Designing a nanobody against a Neisseriaceae phage tail assembly protein

This mostly helical site on a Neisseriaceae phage tail assembly protein posed a problem of mixed chemistry. Leucine, valine and phenylalanine side chains lay among glutamates, arginines and neutral polar groups, so a binder had to cover greasy surface without leaving buried charges unpaired.

Target sequence: MAQNEAQKLQENLGVNKVIELFCPVVLADGTRLESVTMRRAKVGDLRAVSHFEGEAAQEIAMLARLCRLVPEDLEDLDLCDYRQLQEFFRTCTEPPVAAGR

Starting nanobody: EVQLVESGGGLVQPGGSLRLSCAASGSTKFTLFKAWYRQAPGKGRELVAGILLGGFTYYADSVKGRFTISRDNAKNTLYLQMNSLRPEDTAVYYCAFLIYDAASNTLDLYWGQGTLVTVSS

The two are predicted to dock like this:
């Protein structure tokens, strides 16, 4: 899996985060996913997922949007990797650490 | 309108325990997080523990292993179990809910009035 220079720069500025999976998965299209790049959540993301029923469905839909994946892709993740996504989402309600130093 | 009311603070000796409660009234549909913050005299307000939308819990490093956050969605209540209390835990404790209202497209942070915890010999 390759990460372009723009993604690395955005990660260094605290805009995106590259999360290495402990347990890589193979997506439905055959792509091997070894890491995900998550962006910070915005109000538009809240609006987009607000109509799902239940907190679990809302969370999975939210995290999938932030990873530019679909909810079904996240359903195949190991729980230890899903927790990494949850931790990043938690930080989205606070200023970016690198930007706010 | 959402209102948060904390209770359970008090005076306790080092090594003791307290359980804080935060009762919420009003609509709390689609709450991004429910959290406890604290503010010691002369210091800023700091995060203690929180519960994210899907139930993921998180803690400040200074309280990990001693404090446990929990919730009862049916009673619309947030809890903080504080064990092995230390003098540096002395602070006013506040609960906070970050709530998104899809109908009005508003994202608002609600605070309670605070409850004082004093840990002293």
């Amino acid at each position: 899996m390759a990460q372009n220079e723009a993604q690395k720069l955005q990660e260094n500025l605290g805009v995106n985060k590259v999360i290495e999976l402990f347990c890589p998965v193979v997506l439905a299209d055959g792509t091997r996913l070894e890491s995900v790049t998550m962006r910070r959540a915005k109000v538009g993301d809240l609006r987009a997922v607000s109509h799902f029923e239940g907190e679990a469905a809302q969370e999975i839909a939210m995290l999938a949007r932030l990873c530019r994946l679909v909810p079904e892709d996240l359903e195949d993740l190991d729980l230890c990797d899903y927790r990494q996504l949850q931790e990043f989402f938690r930080t989205c309600t606070e200023p970016p650490v690198a930007a706010g130093r | 309108e959402v209102q948060l009311v904390e209770s359970g603070g008090g005076l306790v000796q080092p090594g003791g325990s307290l359980r804080l409660s935060c009762a919420a009234s009003g609509s709390t549909k689609f709450t991004l997080f429910k959290a406890w913050y604290r503010q010691a005299p002369g210091k800023g307000r700091e995060l203690v523990a929180g519960i994210l939308l899907g139930g993921f819990t998180y803690y400040a490093d200074s309280v990990k292993g001693r404090f446990t956050i929990s919730r009862d969605n049916a009673k619309n209540t947030l809890y903080l179990q504080m064990n092995s209390l230390r003098p540096e835990d002395t602070a006013v404790y506040y609960c906070a809910f970050l709530i998104y209202d899809a109908a009005s497209n508003t994202l608002d942070l609600y605070w309670g009035q605070g409850t004082l915890v004093t840990v002293s010999s």

All structures and binding effects here were calculated, and only experiments could confirm them. Numbering is sequential along each chain and follows no antibody scheme. Each round changed the nanobody and was compared with the reference, the best design up to that point.

Round 1 made F33K in CDR1, and predicted binding was stronger. The phenylalanine had only rested against target T93. Lysine kept that contact, hydrogen-bonded to the threonine's side chain and backbone, and formed a salt bridge with target E94. Its amine probably satisfied polar groups that a ring could only cover. This design became the reference.

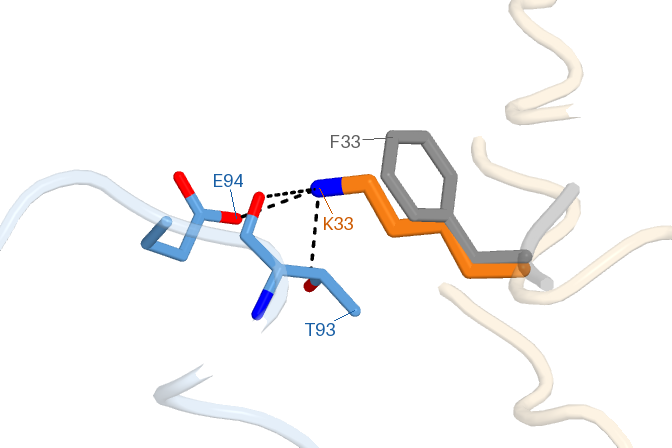
F33K beside target T93 and E94, with the old side chain gray, the new one orange and target residues blue. These views use one predicted model apiece and draw its polar contacts as dashes; the description keeps to bonds found in a majority of the models.

Round 2 paired F56W in CDR2 with N105E in CDR3 and ranked about the same. Tryptophan stayed against target R83 and Q86 but lost E87, while glutamate replaced a hydrogen bond to target R47 with a salt bridge. The effects may have been small or may have cancelled. Neither change was kept.

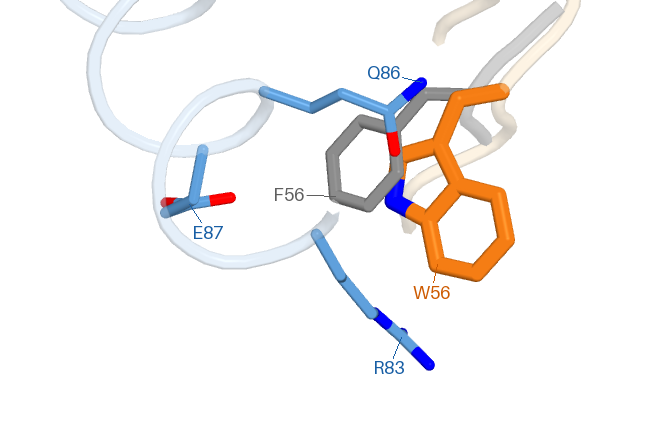
F56W with target R83, Q86 and E87.

In round 3, G54R in CDR2 and L98R in CDR3 ranked worse. The glycine's backbone hydrogen bond to target E59 gave way to arginine packing against target E55, A56 and E59. Binder R98 only grazed target T93, where leucine had packed, and binder L53 shifted from target E55 and Q58 toward F89. Either arginine could have been responsible, and both were discarded.

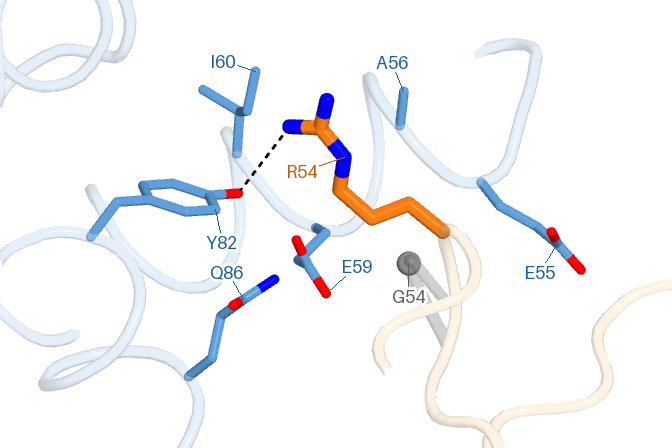
G54R among target E55, A56, E59, I60, Y82 and Q86.

Round 4 introduced L32D and K33R in CDR1, and the result was far inferior by the score. No reliable pose emerged, so the new contacts were unknown. Putting a carboxylate where leucine had met target L46 was plausibly costly, though losing the lysine could also have mattered. The reference stood.

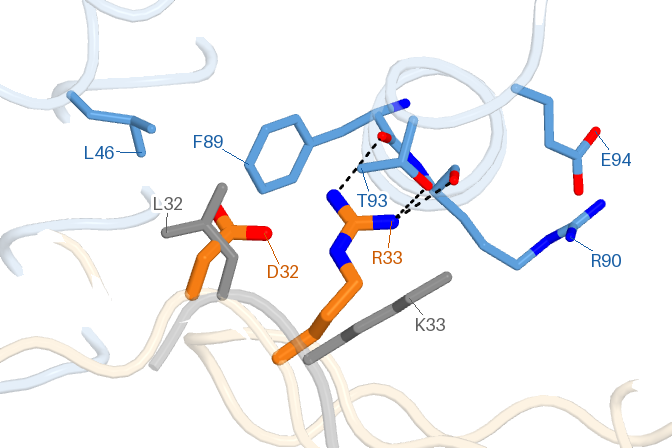
L32D and K33R with target L46, F89, R90, T93 and E94.

Round 5 combined F30M in CDR1 with F56L in CDR2 and ranked better. Methionine retained contact with target V49, S50 and Q58 but gave up L46. Leucine retained target R83 and Q86 but gave up E87. Binder L53 also reached target F89, so the slimmer side chains may have let the loops settle differently, although the contacts did not clearly explain the gain. Both changes were carried forward.

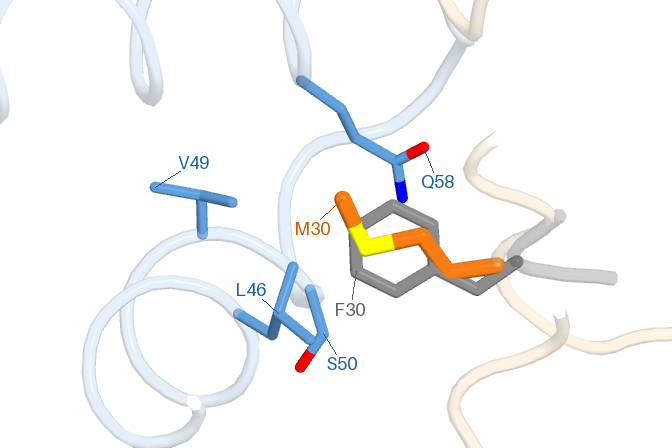
F30M with target L46, V49, S50 and Q58.

With M30Y in round 6, predicted binding was far weaker. Tyrosine hydrogen-bonded to the backbone of target S50 but lost target V49. Elsewhere, binder L53 left target F89 and binder Y100 left target S50. The long, rigid phenol apparently disturbed more packing than its hydrogen bond repaid, and methionine stayed.

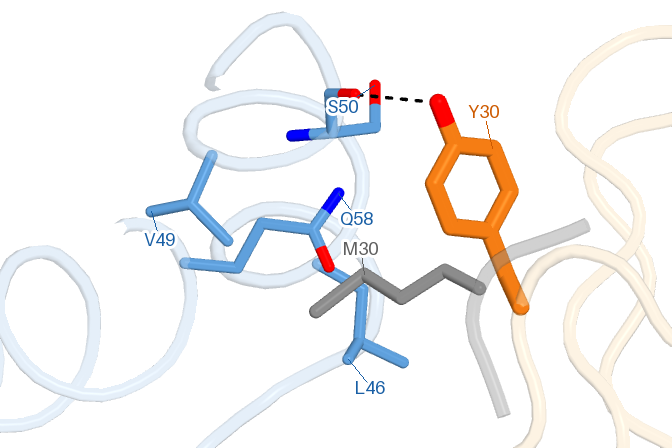
M30Y with target L46, V49, S50 and Q58.

Round 7 tried G54R alone, which ranked far worse. The reference had a backbone hydrogen bond from this position to target E59, whereas the variant could not be placed with confidence. Arginine here was therefore unfavorable even without L98R, perhaps because the loop needed glycine's small size or backbone freedom. Glycine was retained.

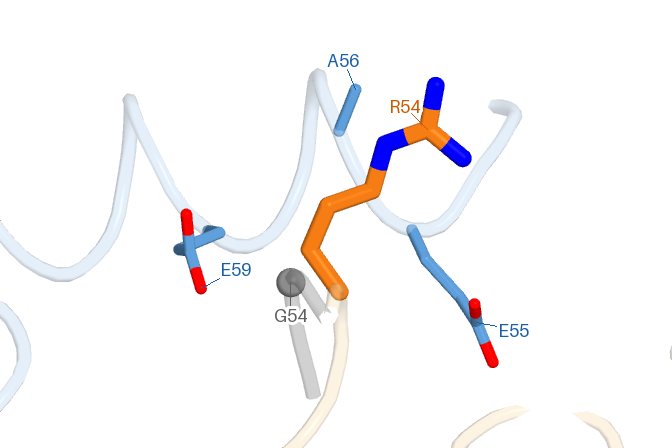
G54R with target E55, A56 and E59.

Round 8 brought L56Y and T57L into CDR2, giving a design superior by the score. Tyrosine extended the leucine's contacts with target R83 and Q86 to E87 and R90, and hydrogen-bonded to E87. Binder position 57 had no steady target contact before or after. The binder's G54 backbone gained a hydrogen bond to target E55, while its M30, L52 and L53 lost target V49, Q86 and E59, respectively. A ring with a polar tip seemed well suited to this charged stretch, but its effect was not separated from that of T57L. Both entered the reference.

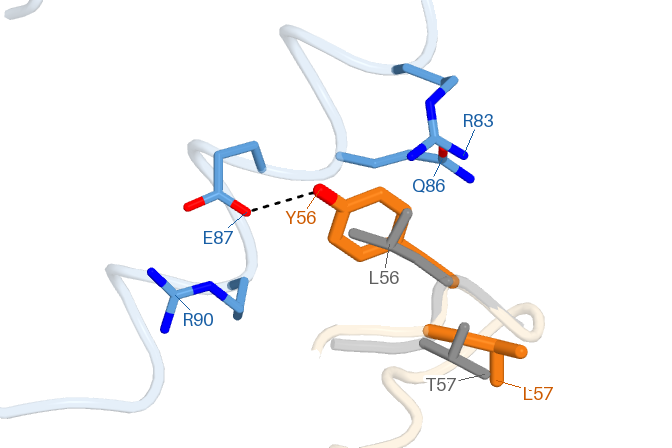
L56Y and T57L with target R83, Q86, E87 and R90.

In round 9, the CDR3 changes L98F and N105T weakened predicted binding. Phenylalanine lay against target T93 as leucine had, and position 105 remained at the fringe, near target R47. Binder Y56 lost its contact with target R90. The larger ring found no new partner and may have nudged the binder, but the evidence was thin. The pair was dropped.

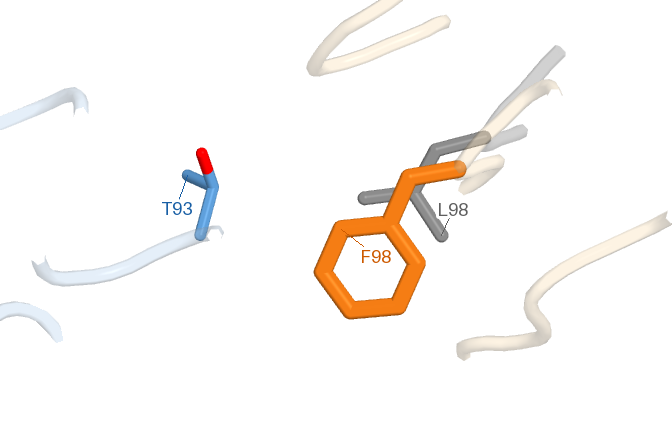
L98F beside target T93.

Round 10 made L32V in CDR1 and L52Y in CDR2, and the design ranked better. Valine kept target L46 and added F89, while position 52 gave up that phenylalanine and stayed on target R90. Binder L53 traded target E55 for E59, and binder K33 lost its hydrogen bond to the side chain of target T93. Valine plausibly suited the hydrophobic patch and tyrosine the arginine, though neither was tested alone. Both were kept.

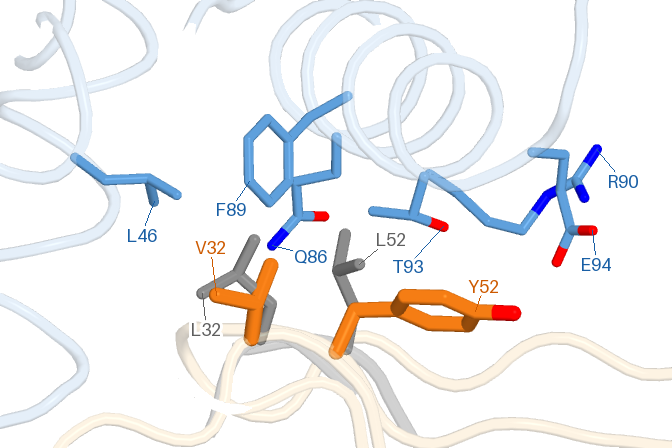
L32V and L52Y with target L46, Q86, F89, R90, T93 and E94.

Round 11, L107S in CDR3, left predicted binding essentially unchanged. Leucine had packed against target V43 and L46, which serine hardly reached. That packing apparently contributed little, and the reference kept its leucine.

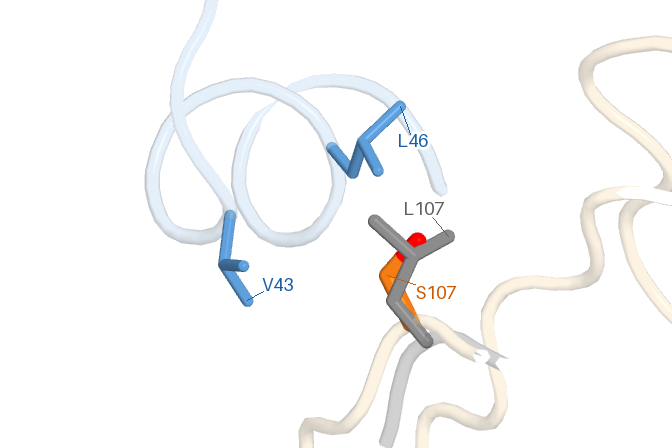
L107S with target V43 and L46.

Round 12 put M30F and K33L into CDR1 and was inferior by the score. Phenylalanine added target L46 and V49 to the methionine's contacts. Leucine, however, made no steady contact, giving up the lysine's bonds to target T93 and E94, and the binder's framework Y37 also lost its hydrogen bond to that glutamate. The polar losses probably outweighed the added packing, and neither change was adopted.

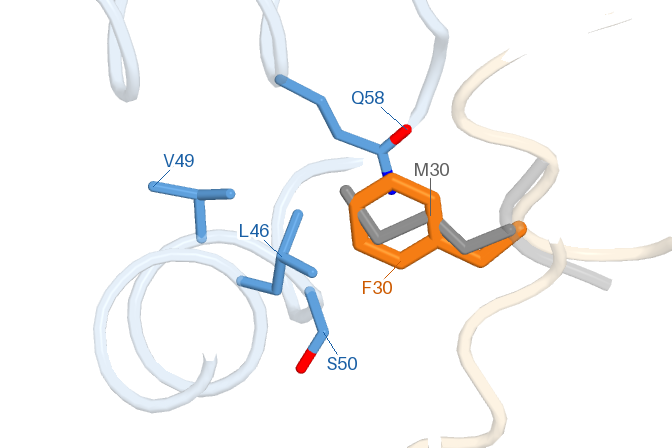
M30F with target L46, V49, S50 and Q58.

Round 13 restored two starting residues through M30F and K33F, and it ranked worse. Binder F30 again broadened its packing, while F33 touched target T93 without the hydrogen bond or the salt bridge to target E94. Hydrogen bonds from binder Y37 and G54 disappeared, as did the contact of binder L98 with target T93. This agreed with round 1 in favoring lysine, and the reference was unchanged.

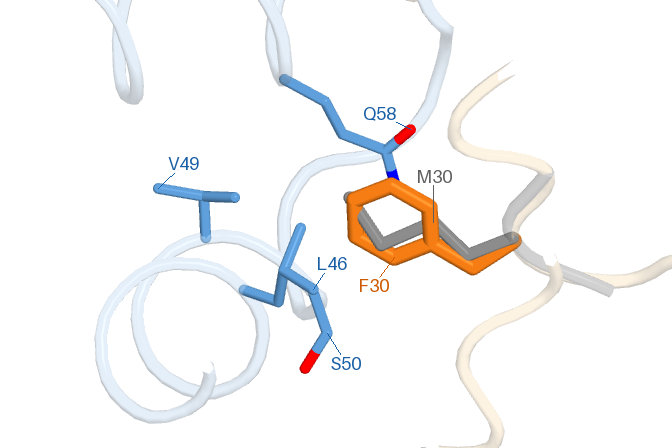
M30F shown against target L46, V49, S50 and Q58.

G54I, in round 14, made predicted binding far weaker. Isoleucine packed against target E55, A56 and E59, but the backbone hydrogen bond to E55 was lost, along with that glutamate's salt bridge to binder framework R71. Binder L53 also left target Q58. Since both charged and hydrophobic replacements had fared badly, bulk or backbone restriction seemed the likely problem. Glycine stayed.

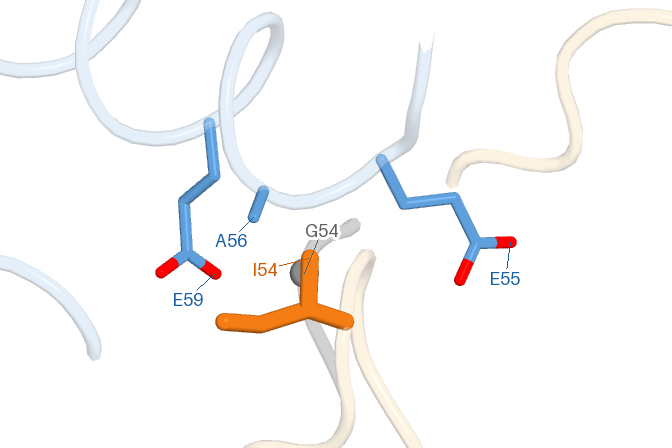
G54I with target E55, A56 and E59.

Round 15 changed CDR2 with G55H and Y56S and ranked far worse. Histidine reached target A56, but serine kept only target Q86, losing the tyrosine's contacts with E87 and R90. Binder G54 lost its hydrogen bond too. New bonds from binder K34 to target E55 and from binder N105 to target R47 evidently did not compensate. The missing ring or a crowded turn could each have contributed, and both changes were rejected.

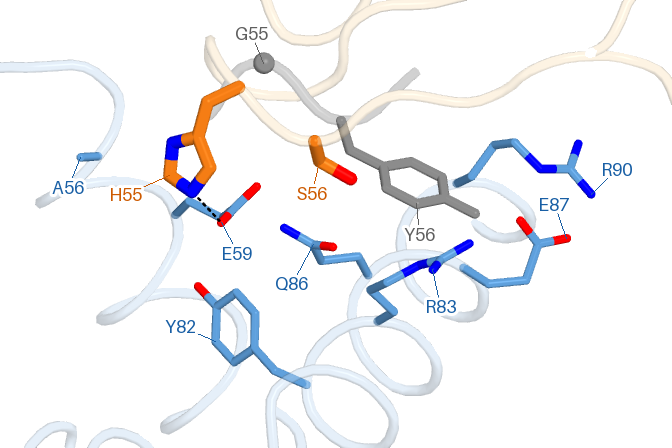
G55H and Y56S with target A56, E59, Y82, R83, Q86, E87 and R90.

In round 16, L53Y and Y58S in CDR2 proved far inferior by the score. Tyrosine kept the leucine's contacts with target Q58, E59 and F89 and added E55. Serine still touched target R90 and now hydrogen-bonded to it. These contacts did not explain the drop, and the reference held.

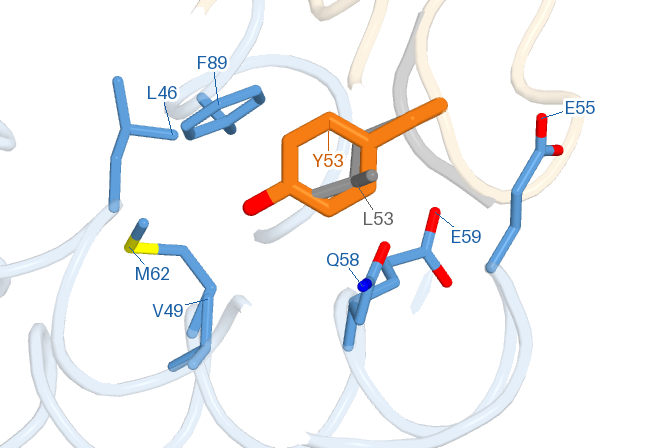
L53Y among target L46, V49, E55, Q58, E59, M62 and F89.

Round 17 combined Y56R in CDR2 with Y100I in CDR3, and predicted binding was far weaker. The model gave no trustworthy pose. Binder Y56 had covered target Q86, E87 and R90, and binder Y100 had covered target L46, R47 and S50. Removing rings from both regions may have been too much, and nearby target arginines may have repelled the new one. Neither change was kept.

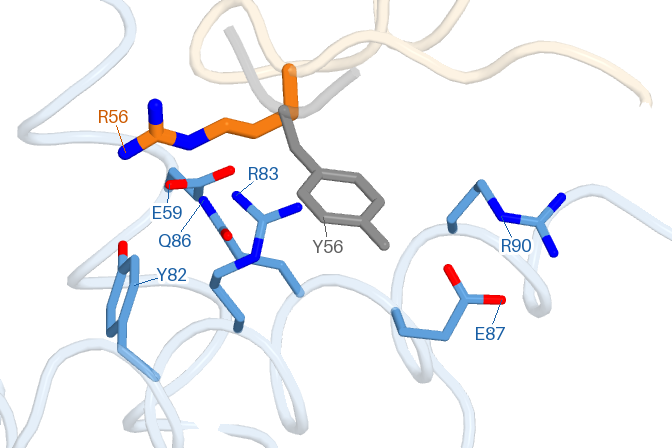
Y56R with target E59, Y82, R83, Q86, E87 and R90.

The best design was the one from round 10, carrying F30M, L32V, F33K, L52Y, F56Y and T57L. It ranked far better than the start and had a confidently predicted interface.

Final nanobody: EVQLVESGGGLVQPGGSLRLSCAASGSTKMTVKKAWYRQAPGKGRELVAGIYLGGYLYYADSVKGRFTISRDNAKNTLYLQMNSLRPEDTAVYYCAFLIYDAASNTLDLYWGQGTLVTVSS

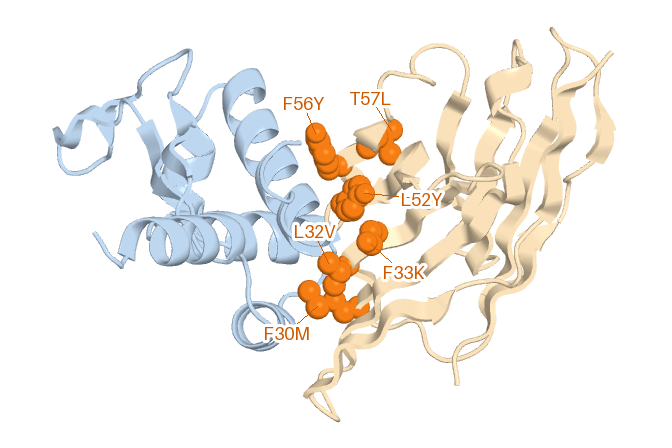
The final complex, with the target pale blue, the binder pale orange and side chains that differ from the start as orange spheres.

Overall, the predictions favored modest hydrophobic side chains on the greasy patch, with matched polar groups around it. Binder V32 and L53 met target F89, while binder V32 and Y100 covered target L46. The best-isolated preferences in the binder were lysine at 33 for target T93 and E94, glycine at 54 beside the salt bridge from binder R71 to target E55, and methionine over tyrosine at 30. Binder tyrosines at 52, 56 and 58 surrounded target R90, with Y56 also bonding to target E87, although their support came from paired changes. Binder position 107 tolerated serine.

The predictions argued against bulk at binder position 54 and hydrophobic replacements for K33. Less directly, they disfavored a negative charge at 32, larger residues at 98 and removal of the interface tyrosines. An added hydrogen bond or salt bridge was not enough to improve predicted binding when the surrounding fit suffered.